# A nanobody against a bacterial DUF6794 domain

The starting design is a 125-residue nanobody that sets all three CDR loops against a mostly helical patch of its target, a bacterial DUF6794 domain-containing protein.

Target sequence: MVDWNYPRTVDQAVERLISDLSLKDRVYVANLAREDLYLIHISLRSHIGQELGLWSGNKDLIESCRVMSGSPELRADQCPAVILEALWKKLRETHTLREVENKGFRQCGQ

Starting nanobody: QVQLQESGGGLVQPGGSLRLSCAASGLTSTFSVVGWFRQAPGKEREFVAMILPSYGSTDYADSVKGRFTISRDNGKNTVYLQMDSLKPEDTAVYYCAAMDFLTRNPGRPSSYDSWGQGTQVTVSS

Structure prediction before any mutation:
Amino acid sequence: MVDWNYPRTVDQAVERLISDLSLKDRVYVANLAREDLYLIHISLRSHIGQELGLWSGNKDLIESCRVMSGSPELRADQCPAVILEALWKKLRETHTLREVENKGFRQCGQ
Amino acid sequence: QVQLQESGGGLVQPGGSLRLSCAASGLTSTFSVVGWFRQAPGKEREFVAMILPSYGSTDYADSVKGRFTISRDNGKNTVYLQMDSLKPEDTAVYYCAAMDFLTRNPGRPSSYDSWGQGTQVTVSS
């Protein structure tokens, strides 16, 4: 994986963020209600902006955020919200808490 | 199991400074929150400041902005509250608190799962 450069798409950014999260933290994010995403956004926006190059002119990632949100005027400081919502949606597909289900994600999340 | 230990309280003149420390152990999530609260006699516990130690994100009560700074020592799991320009109304017992995952409003005492014993700060001439 040649990835010491910044991700250029929202999908690549999400994959990078997931790879840095423990299974416990992935499950936590996956189980957030939509109305609670603002807590994660206000806490993580600076970190995501810095780590993904949004503050350093990662134009490709910013453009990917604009396309995904349908907002051609989206500023770099608004991109973390787009990326976090995409992260949340992705993790809900793959890491939903399933206390009674003994198949699936636990083996994959190893 | 989260454990919190405050230190650094004391008596100081108005305009002086103190630094409080909160030694935190057992926090395992990158979404953990450490907060400082204070309680003056006869009053409810009030929010002072919070930090997400893994990410460095902070927030402050309006009454302390520009005078107090919350920070972290990631290598030692210690959170600090630097209190400058202290006023008599800052007199209170200061508590360190932790939330294992950011799931509730970090400005509310009821959001936090673990609490330290408290350290007294007295600002008096």
């Amino acid at each position: 994986m040649v990835d010491w450069n910044y991700p250029r798409t929202v999908d690549q950014a999400v994959e990078r963020l997931i790879s840095d999260l423990s299974l416990k933290d992935r499950v936590y994010v996956a189980n957030l209600a939509r109305e609670d995403l603002y807590l994660i956004h206000i806490s993580l926006r600076s970190h995501i902006g810095q780590e993904l190059g949004l503050w350093s002119g990662n134009k490709d990632l910013i453009e990917s955020c604009r396309v995904m949100s349908g907002s051609p005027e989206l500023r770099a400081d608004q991109c973390p919200a787009v990326i976090l919502e995409a992260l949340w949606k992705k993790l809900r597909e793959t890491h939903t808490l399933r206390e009674v289900e003994n198949k699936g994600f636990r083996q994959c999340g190893q | 199991q989260v454990q919190l230990q405050e230190s650094g309280g004391g008596l100081v003149q108005p305009g002086g400074s103190l630094r409080l420390s909160c030694a935190a152990s057992g926090l395992t999530s990158t979404f953990s929150v450490v907060g400082w609260f204070r309680q003056a006699p006869g009053k409810e516990r009030e929010f002072v400041a919070m930090i997400l130690p893994s990410y460095g994100s902070t927030d402050y009560a309006d009454s302390v902005k520009g005078r107090f700074t919350i920070s972290r020592d990631n290598g030692k799991n210690t959170v600090y509250l630097q209190m400058d320009s202290l006023k008599p109304e800052d007199t209170a017992v200061y508590y360190c608190a932790a939330m294992d995952f950011l799931t509730r409003n970090p400005g509310r005492p009821s959001s936090y799962d673990s609490w330290g014993q408290g350290t007294q700060v007295t600002v008096s001439s």

Numbering is sequential along each chain, with no antibody scheme. All structures and binding outcomes here are computed, and none has been checked by experiment.

In CDR1, Thr28 hydrogen-bonds to target Lys24, and Ser29 and Thr30 to target Asp25. Phe31 nestles among target Leu21, Asp25, Tyr28, Val29, Ile40 and Leu44. In CDR2, Leu52 and Ser57 meet target Ser43, while Tyr55 lies against target Leu44 and His47. CDR3 residues Phe101, Leu102 and Thr103 gather around target Tyr28.

Each round mutates the best design so far, the incumbent, and is compared with it.

## CDR2 and the middle of CDR3

What does Y55F do in CDR2? It is predicted to weaken binding. Phenylalanine still rests on target Leu44 and His47, though binder Thr103 slips off target Tyr28. The deleted hydroxyl has no evident hydrogen-bond partner, so the local contacts do not explain the loss. The starting design stays.

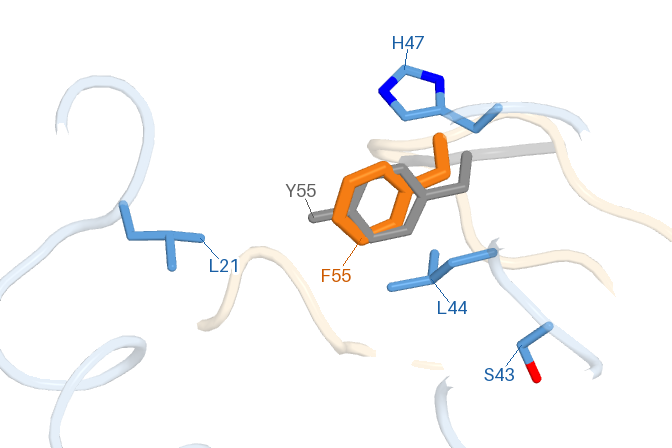
Y55F beside target Leu21, Ser43, Leu44 and His47, with the old side chain gray, the new one orange and target residues blue. Dashes in these pictures mark polar contacts in a single prediction; the text counts only contacts that most of the models share.

How does L52E/L102Y fare? Predicted affinity decreases sharply, and the pair is dropped. Leu52 lies against target Ser43, and Leu102 against target Leu39, but the variant has no reliable placement. Burying a charge or a hydroxyl could be costly, although the two effects cannot be separated.

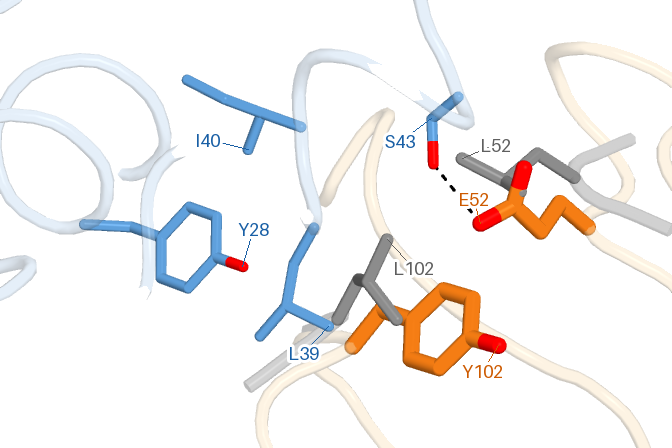
L52E/L102Y with target Tyr28, Leu39, Ile40 and Ser43.

What happens with L102F alone? Predicted affinity increases, and this becomes the incumbent. Phe102 keeps the backbone hydrogen bond to target Tyr28 and the contact with Leu39, and also reaches target Ile42. The larger ring plausibly covers more of this nonpolar surface. Elsewhere, binder Phe31 gains contact with target Ser43, and binder Ser57 hydrogen-bonds to the Ile42 backbone.

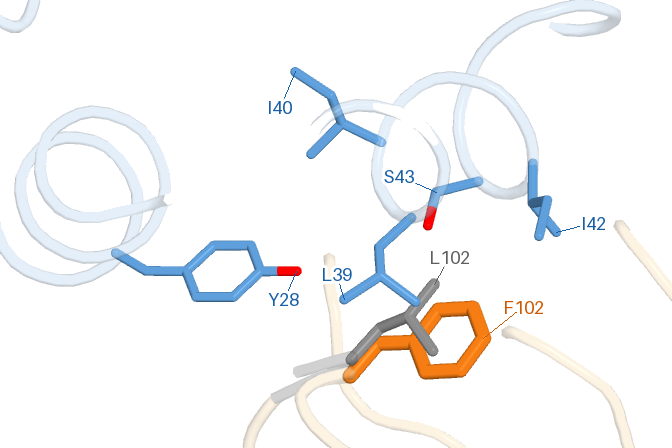
L102F with target Tyr28, Leu39, Ile40, Ile42 and Ser43.

## The aromatic side chains

What comes of F31L/F102L? It is predicted to diminish binding greatly and is set aside. No convincing pose remains. Because F102L simply restores the original residue, this variant is the starting design plus F31L, which points to position 31. Leucine is probably too small to fill the hollow lined by target Tyr28, Val29, Ile40 and Leu44.

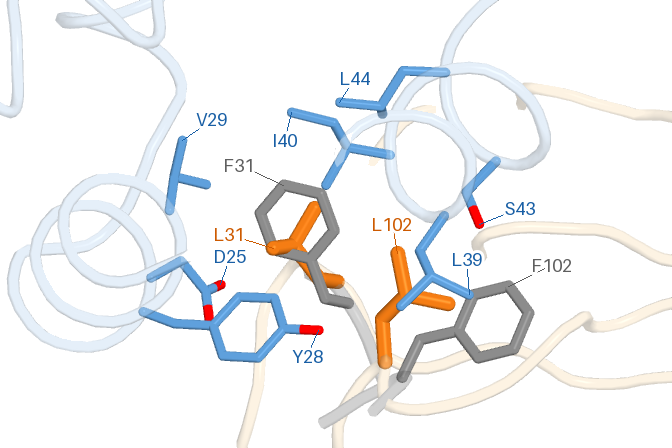
F31L/F102L with target Asp25, Tyr28, Val29, Leu39, Ile40, Ser43 and Leu44.

And F31N/L52D, in CDR1 and CDR2? Predicted affinity again falls steeply, so the incumbent stands. Phe31's broad packing and Leu52's contact with target Ser43 give way to an uncertain pose. Short polar side chains seem poor substitutes for nonpolar bulk, though either mutation could be responsible.

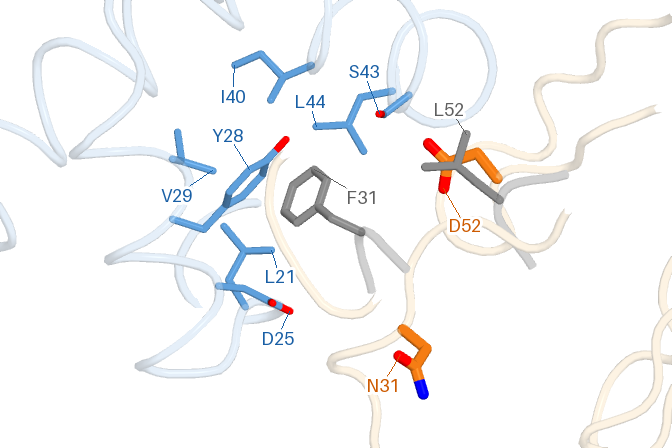
F31N/L52D laid onto the earlier design's pose, with target Leu21, Asp25, Tyr28, Val29, Ile40, Ser43 and Leu44.

How does Y55F behave now that Phe102 is present? It is predicted to weaken binding severely and is rejected. In the incumbent, Tyr55 touches target Ser43, Leu44 and His47, whereas the variant cannot be placed with confidence. Both backgrounds favor tyrosine, for a reason the contacts do not reveal.

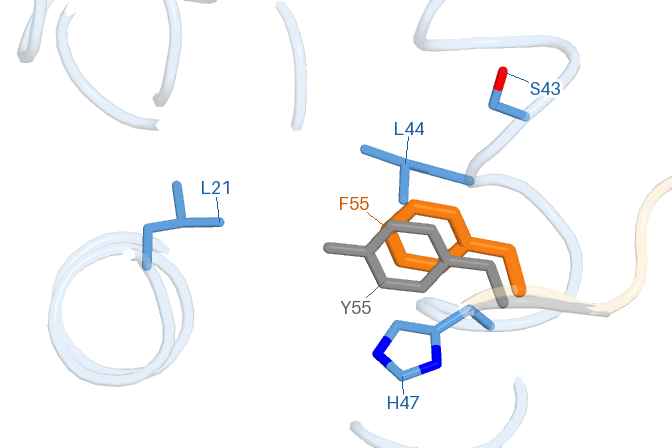
Y55F with target Leu21, Ser43, Leu44 and His47.

What is the effect of L52P/F101L? Predicted affinity decreases greatly, and neither mutation is kept. The model finds no dependable pose. Proline may distort CDR2 where Leu52 meets target Ser43, and leucine lacks the flat ring that Phe101 lays against target Lys24 and Tyr28. Either change, or both, could matter.

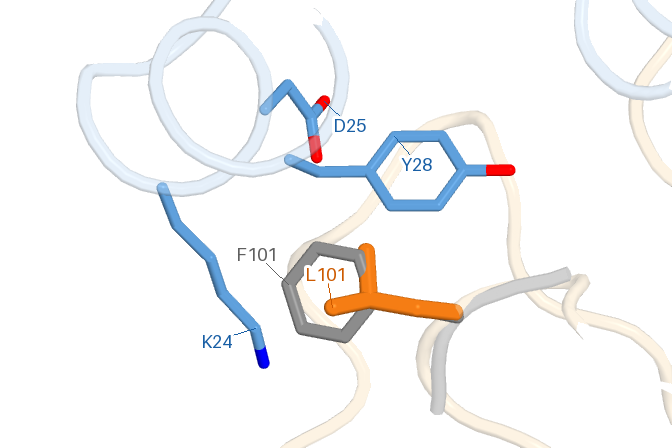
F101L with target Lys24, Asp25 and Tyr28.

## The flanks of CDR1 and CDR3

Where does T30I/P106A lead? It is predicted to strengthen binding, and both mutations carry forward. Ile30 gives up threonine's side-chain hydrogen bond to target Asp25, keeps the backbone one, and takes over from Phe31 against target Leu21. Position 106 has no stable target contact before or after.

Meanwhile, binder Arg104 forms a salt bridge with target Asp36, although Thr103 leaves target Tyr28 and Ser57 loses its bond to the target Ser43 backbone. Removing the proline may let CDR3 settle differently, but the credit belongs to the pair.

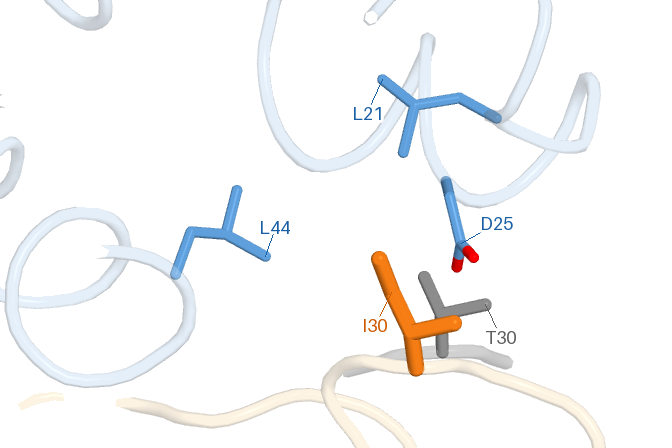
T30I with target Leu21, Asp25 and Leu44.

What follows from R104L? Predicted affinity decreases drastically, so arginine stays. Leucine cannot form the salt bridge with target Asp36, and the pose becomes unreliable. This single mutation suggests that the long, positively charged side chain helps anchor CDR3.

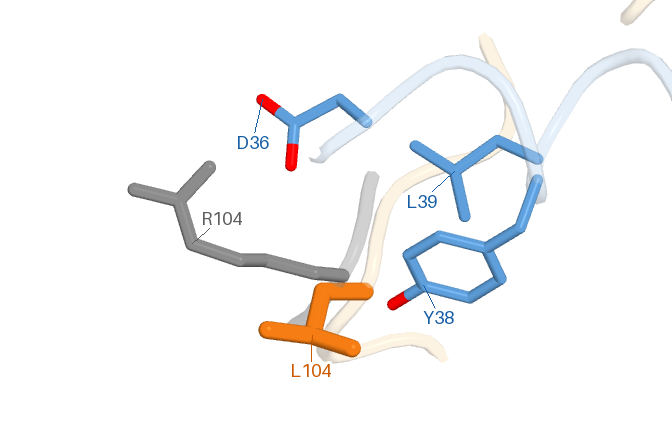
R104L with target Asp36, Tyr38 and Leu39.

How about Y55R/R104H? The pair is predicted to diminish binding heavily and is discarded. Arg55 only grazes target His47, losing tyrosine's packing there and on Leu44. His104, shorter than arginine and mostly uncharged, brushes target Asp36, Tyr38 and Leu39 without a salt bridge. A new contact between binder Leu52 and target Ile42 apparently cannot compensate.

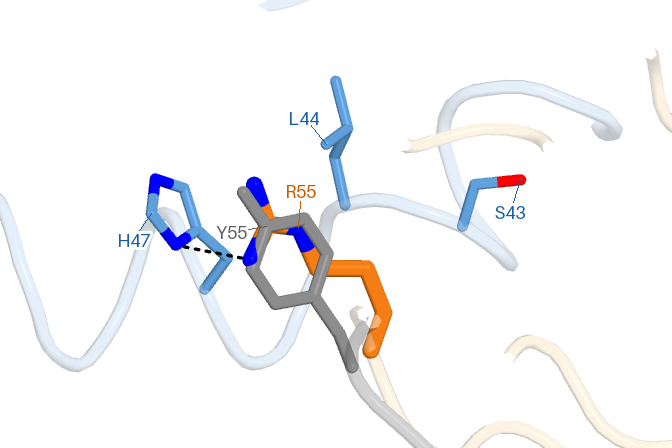
Y55R with target Ser43, Leu44 and His47.

What does I30W/F102K bring? A large decrease in predicted affinity leaves the incumbent in place. The variant has no trustworthy pose. Tryptophan may crowd the space by target Leu21, while lysine brings a charge to the nonpolar target residues Leu39 and Ile42. Neither is tested alone.

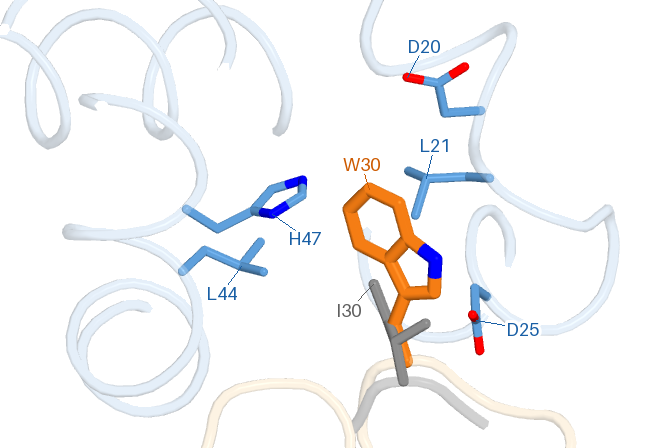
I30W with target Asp20, Leu21, Asp25, Leu44 and His47.

How does the design respond to S29D/T103I? The pair is predicted to weaken binding greatly and is not adopted. Ser29 hydrogen-bonds to target Asp25, so an aspartate there could be repelled. Thr103 only skims target Leu39, and without a credible pose for the variant, isoleucine's share is unknown.

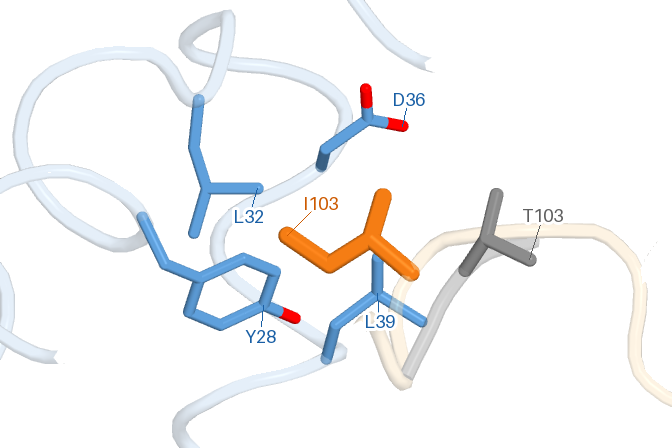
T103I laid onto the earlier design's pose, with target Tyr28, Leu32, Asp36 and Leu39.

## The nonpolar patch and its polar rim

What results from Y55N/F102L? Predicted affinity decreases, and the incumbent holds. Asn55 trades packing on target Leu44 and His47 for hydrogen bonds to the backbone of target Ile42 and Ser43. Binder Ser57 loses its own bond to Ile42, and binder Ile30 gains contact with Leu44. Leu102 keeps phenylalanine's partners, perhaps covering them less fully. The new bonds do not seem to repay the combined loss of aromatic surface.

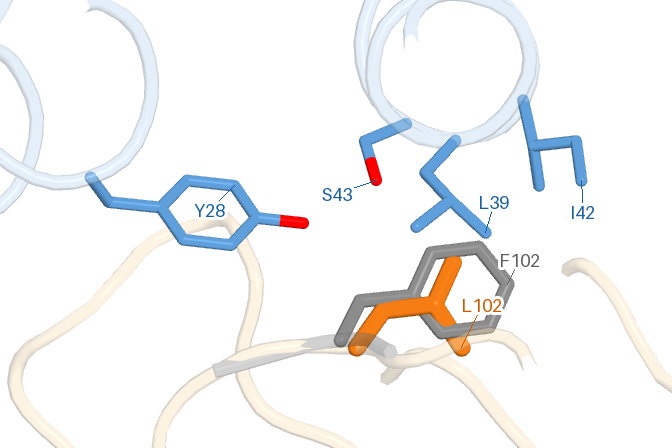
F102L with target Tyr28, Leu39, Ile42 and Ser43.

What does I30F/F31Y do to CDR1? It is predicted to diminish binding sharply, so both are left behind. No clear pose emerges. A ring at position 30 may be too bulky beside target Leu21, or a hydroxyl at 31 may sit badly near target Val29 and Ile40.

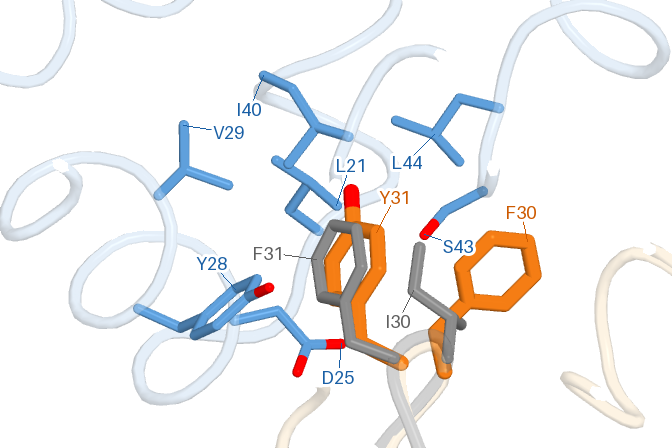
I30F/F31Y laid onto the earlier design's pose, with target Leu21, Asp25, Tyr28, Val29, Ile40, Ser43 and Leu44.

What about S57W in CDR2? Predicted affinity is essentially unchanged, and the incumbent keeps its serine. Tryptophan still leans on target Ile42 but loses the hydrogen bond to its backbone, and binder Phe31 leaves target Ser43. The added nonpolar surface may roughly offset these losses.

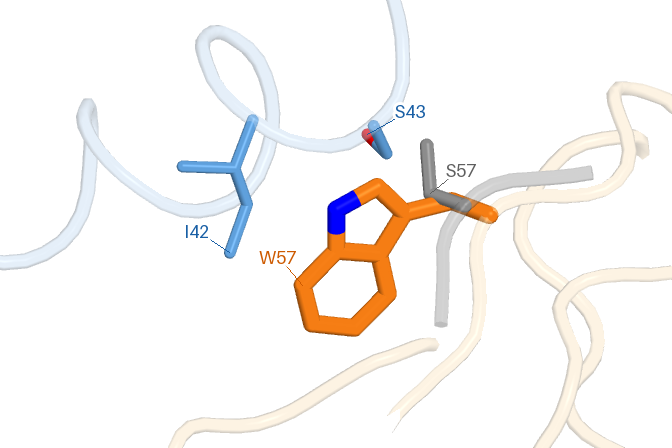
S57W with target Ile42 and Ser43.

How does S54K/D100E turn out? It is predicted to boost binding and becomes the incumbent. Asp100 has no lasting target contact, but glutamate, one methylene longer, forms a salt bridge with target Lys24. Position 54 makes no persistent contact as serine or lysine. The bridge is the likelier explanation, though a contribution from Lys54 cannot be excluded.

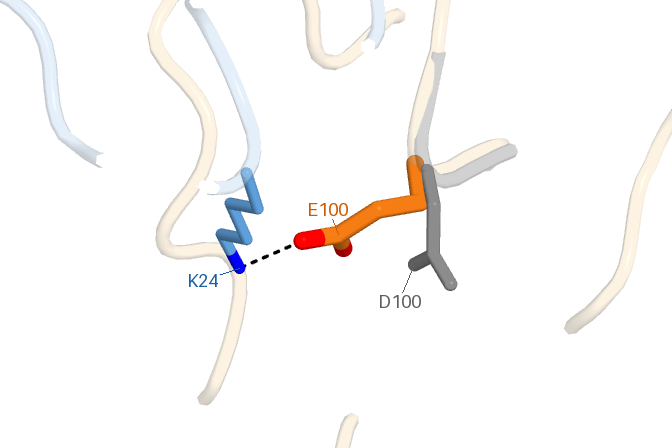
D100E with target Lys24.

What happens with S29N/S57D? Predicted affinity decreases steeply, and the pair is rejected. Asn29 loses serine's hydrogen bond to target Asp25 and only brushes it and Lys24, while binder Thr28 loses its bond to Lys24. Asp57 still touches target Ile42 but no longer bonds to its backbone. S57W gives up that bond at little net cost, so the trouble may lie in CDR1 or in the added charge.

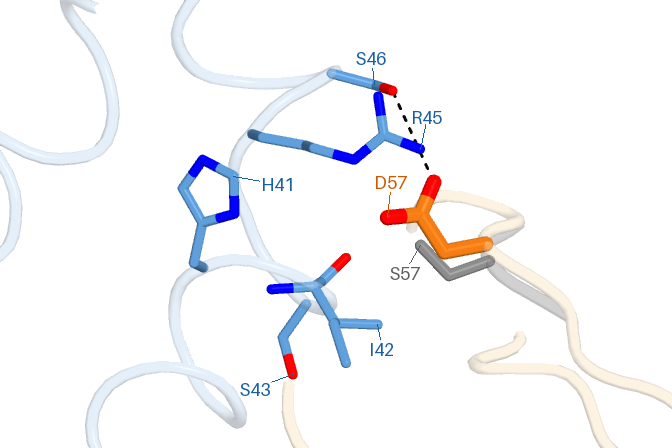
S57D with target His41, Ile42, Ser43, Arg45 and Ser46.

## The whole interface

The best design carries T30I/S54K/D100E/L102F/P106A. It has a confidently modelled interface and is predicted to bind far more strongly than the starting nanobody.

Final nanobody: QVQLQESGGGLVQPGGSLRLSCAASGLTSIFSVVGWFRQAPGKEREFVAMILPKYGSTDYADSVKGRFTISRDNGKNTVYLQMDSLKPEDTAVYYCAAMEFFTRNAGRPSSYDSWGQGTQVTVSS

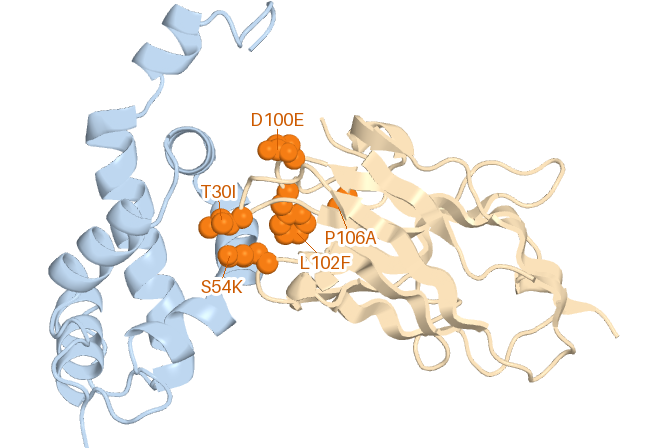
The final complex, with the target pale blue, the binder pale orange and side chains that differ from the start as orange spheres.

The predictions favor an aromatic core on the binder: Phe31 among target Tyr28, Val29, Ile40 and Leu44, Phe102 over target Leu39 and Ile42, and Tyr55 against target Leu44 and His47. Phe101 on target Tyr28, Leu52 on target Ser43 and Ile30 on target Leu21 extend the packing, though these positions change only in paired mutations.

Around that core, they favor complementary charges with enough reach: Arg104 for target Asp36 and Glu100 for target Lys24. Small hydroxyl side chains, Thr28 and Ser29, suit target Lys24 and Asp25, while binder position 57 accepts serine or tryptophan.

They argue against shrinking Phe31, removing Tyr55's hydroxyl or giving up the charge at 104. On the less certain evidence of paired mutations, they also disfavor charges at binder positions 52 and 102, large rings at 30, and replacing Ser29.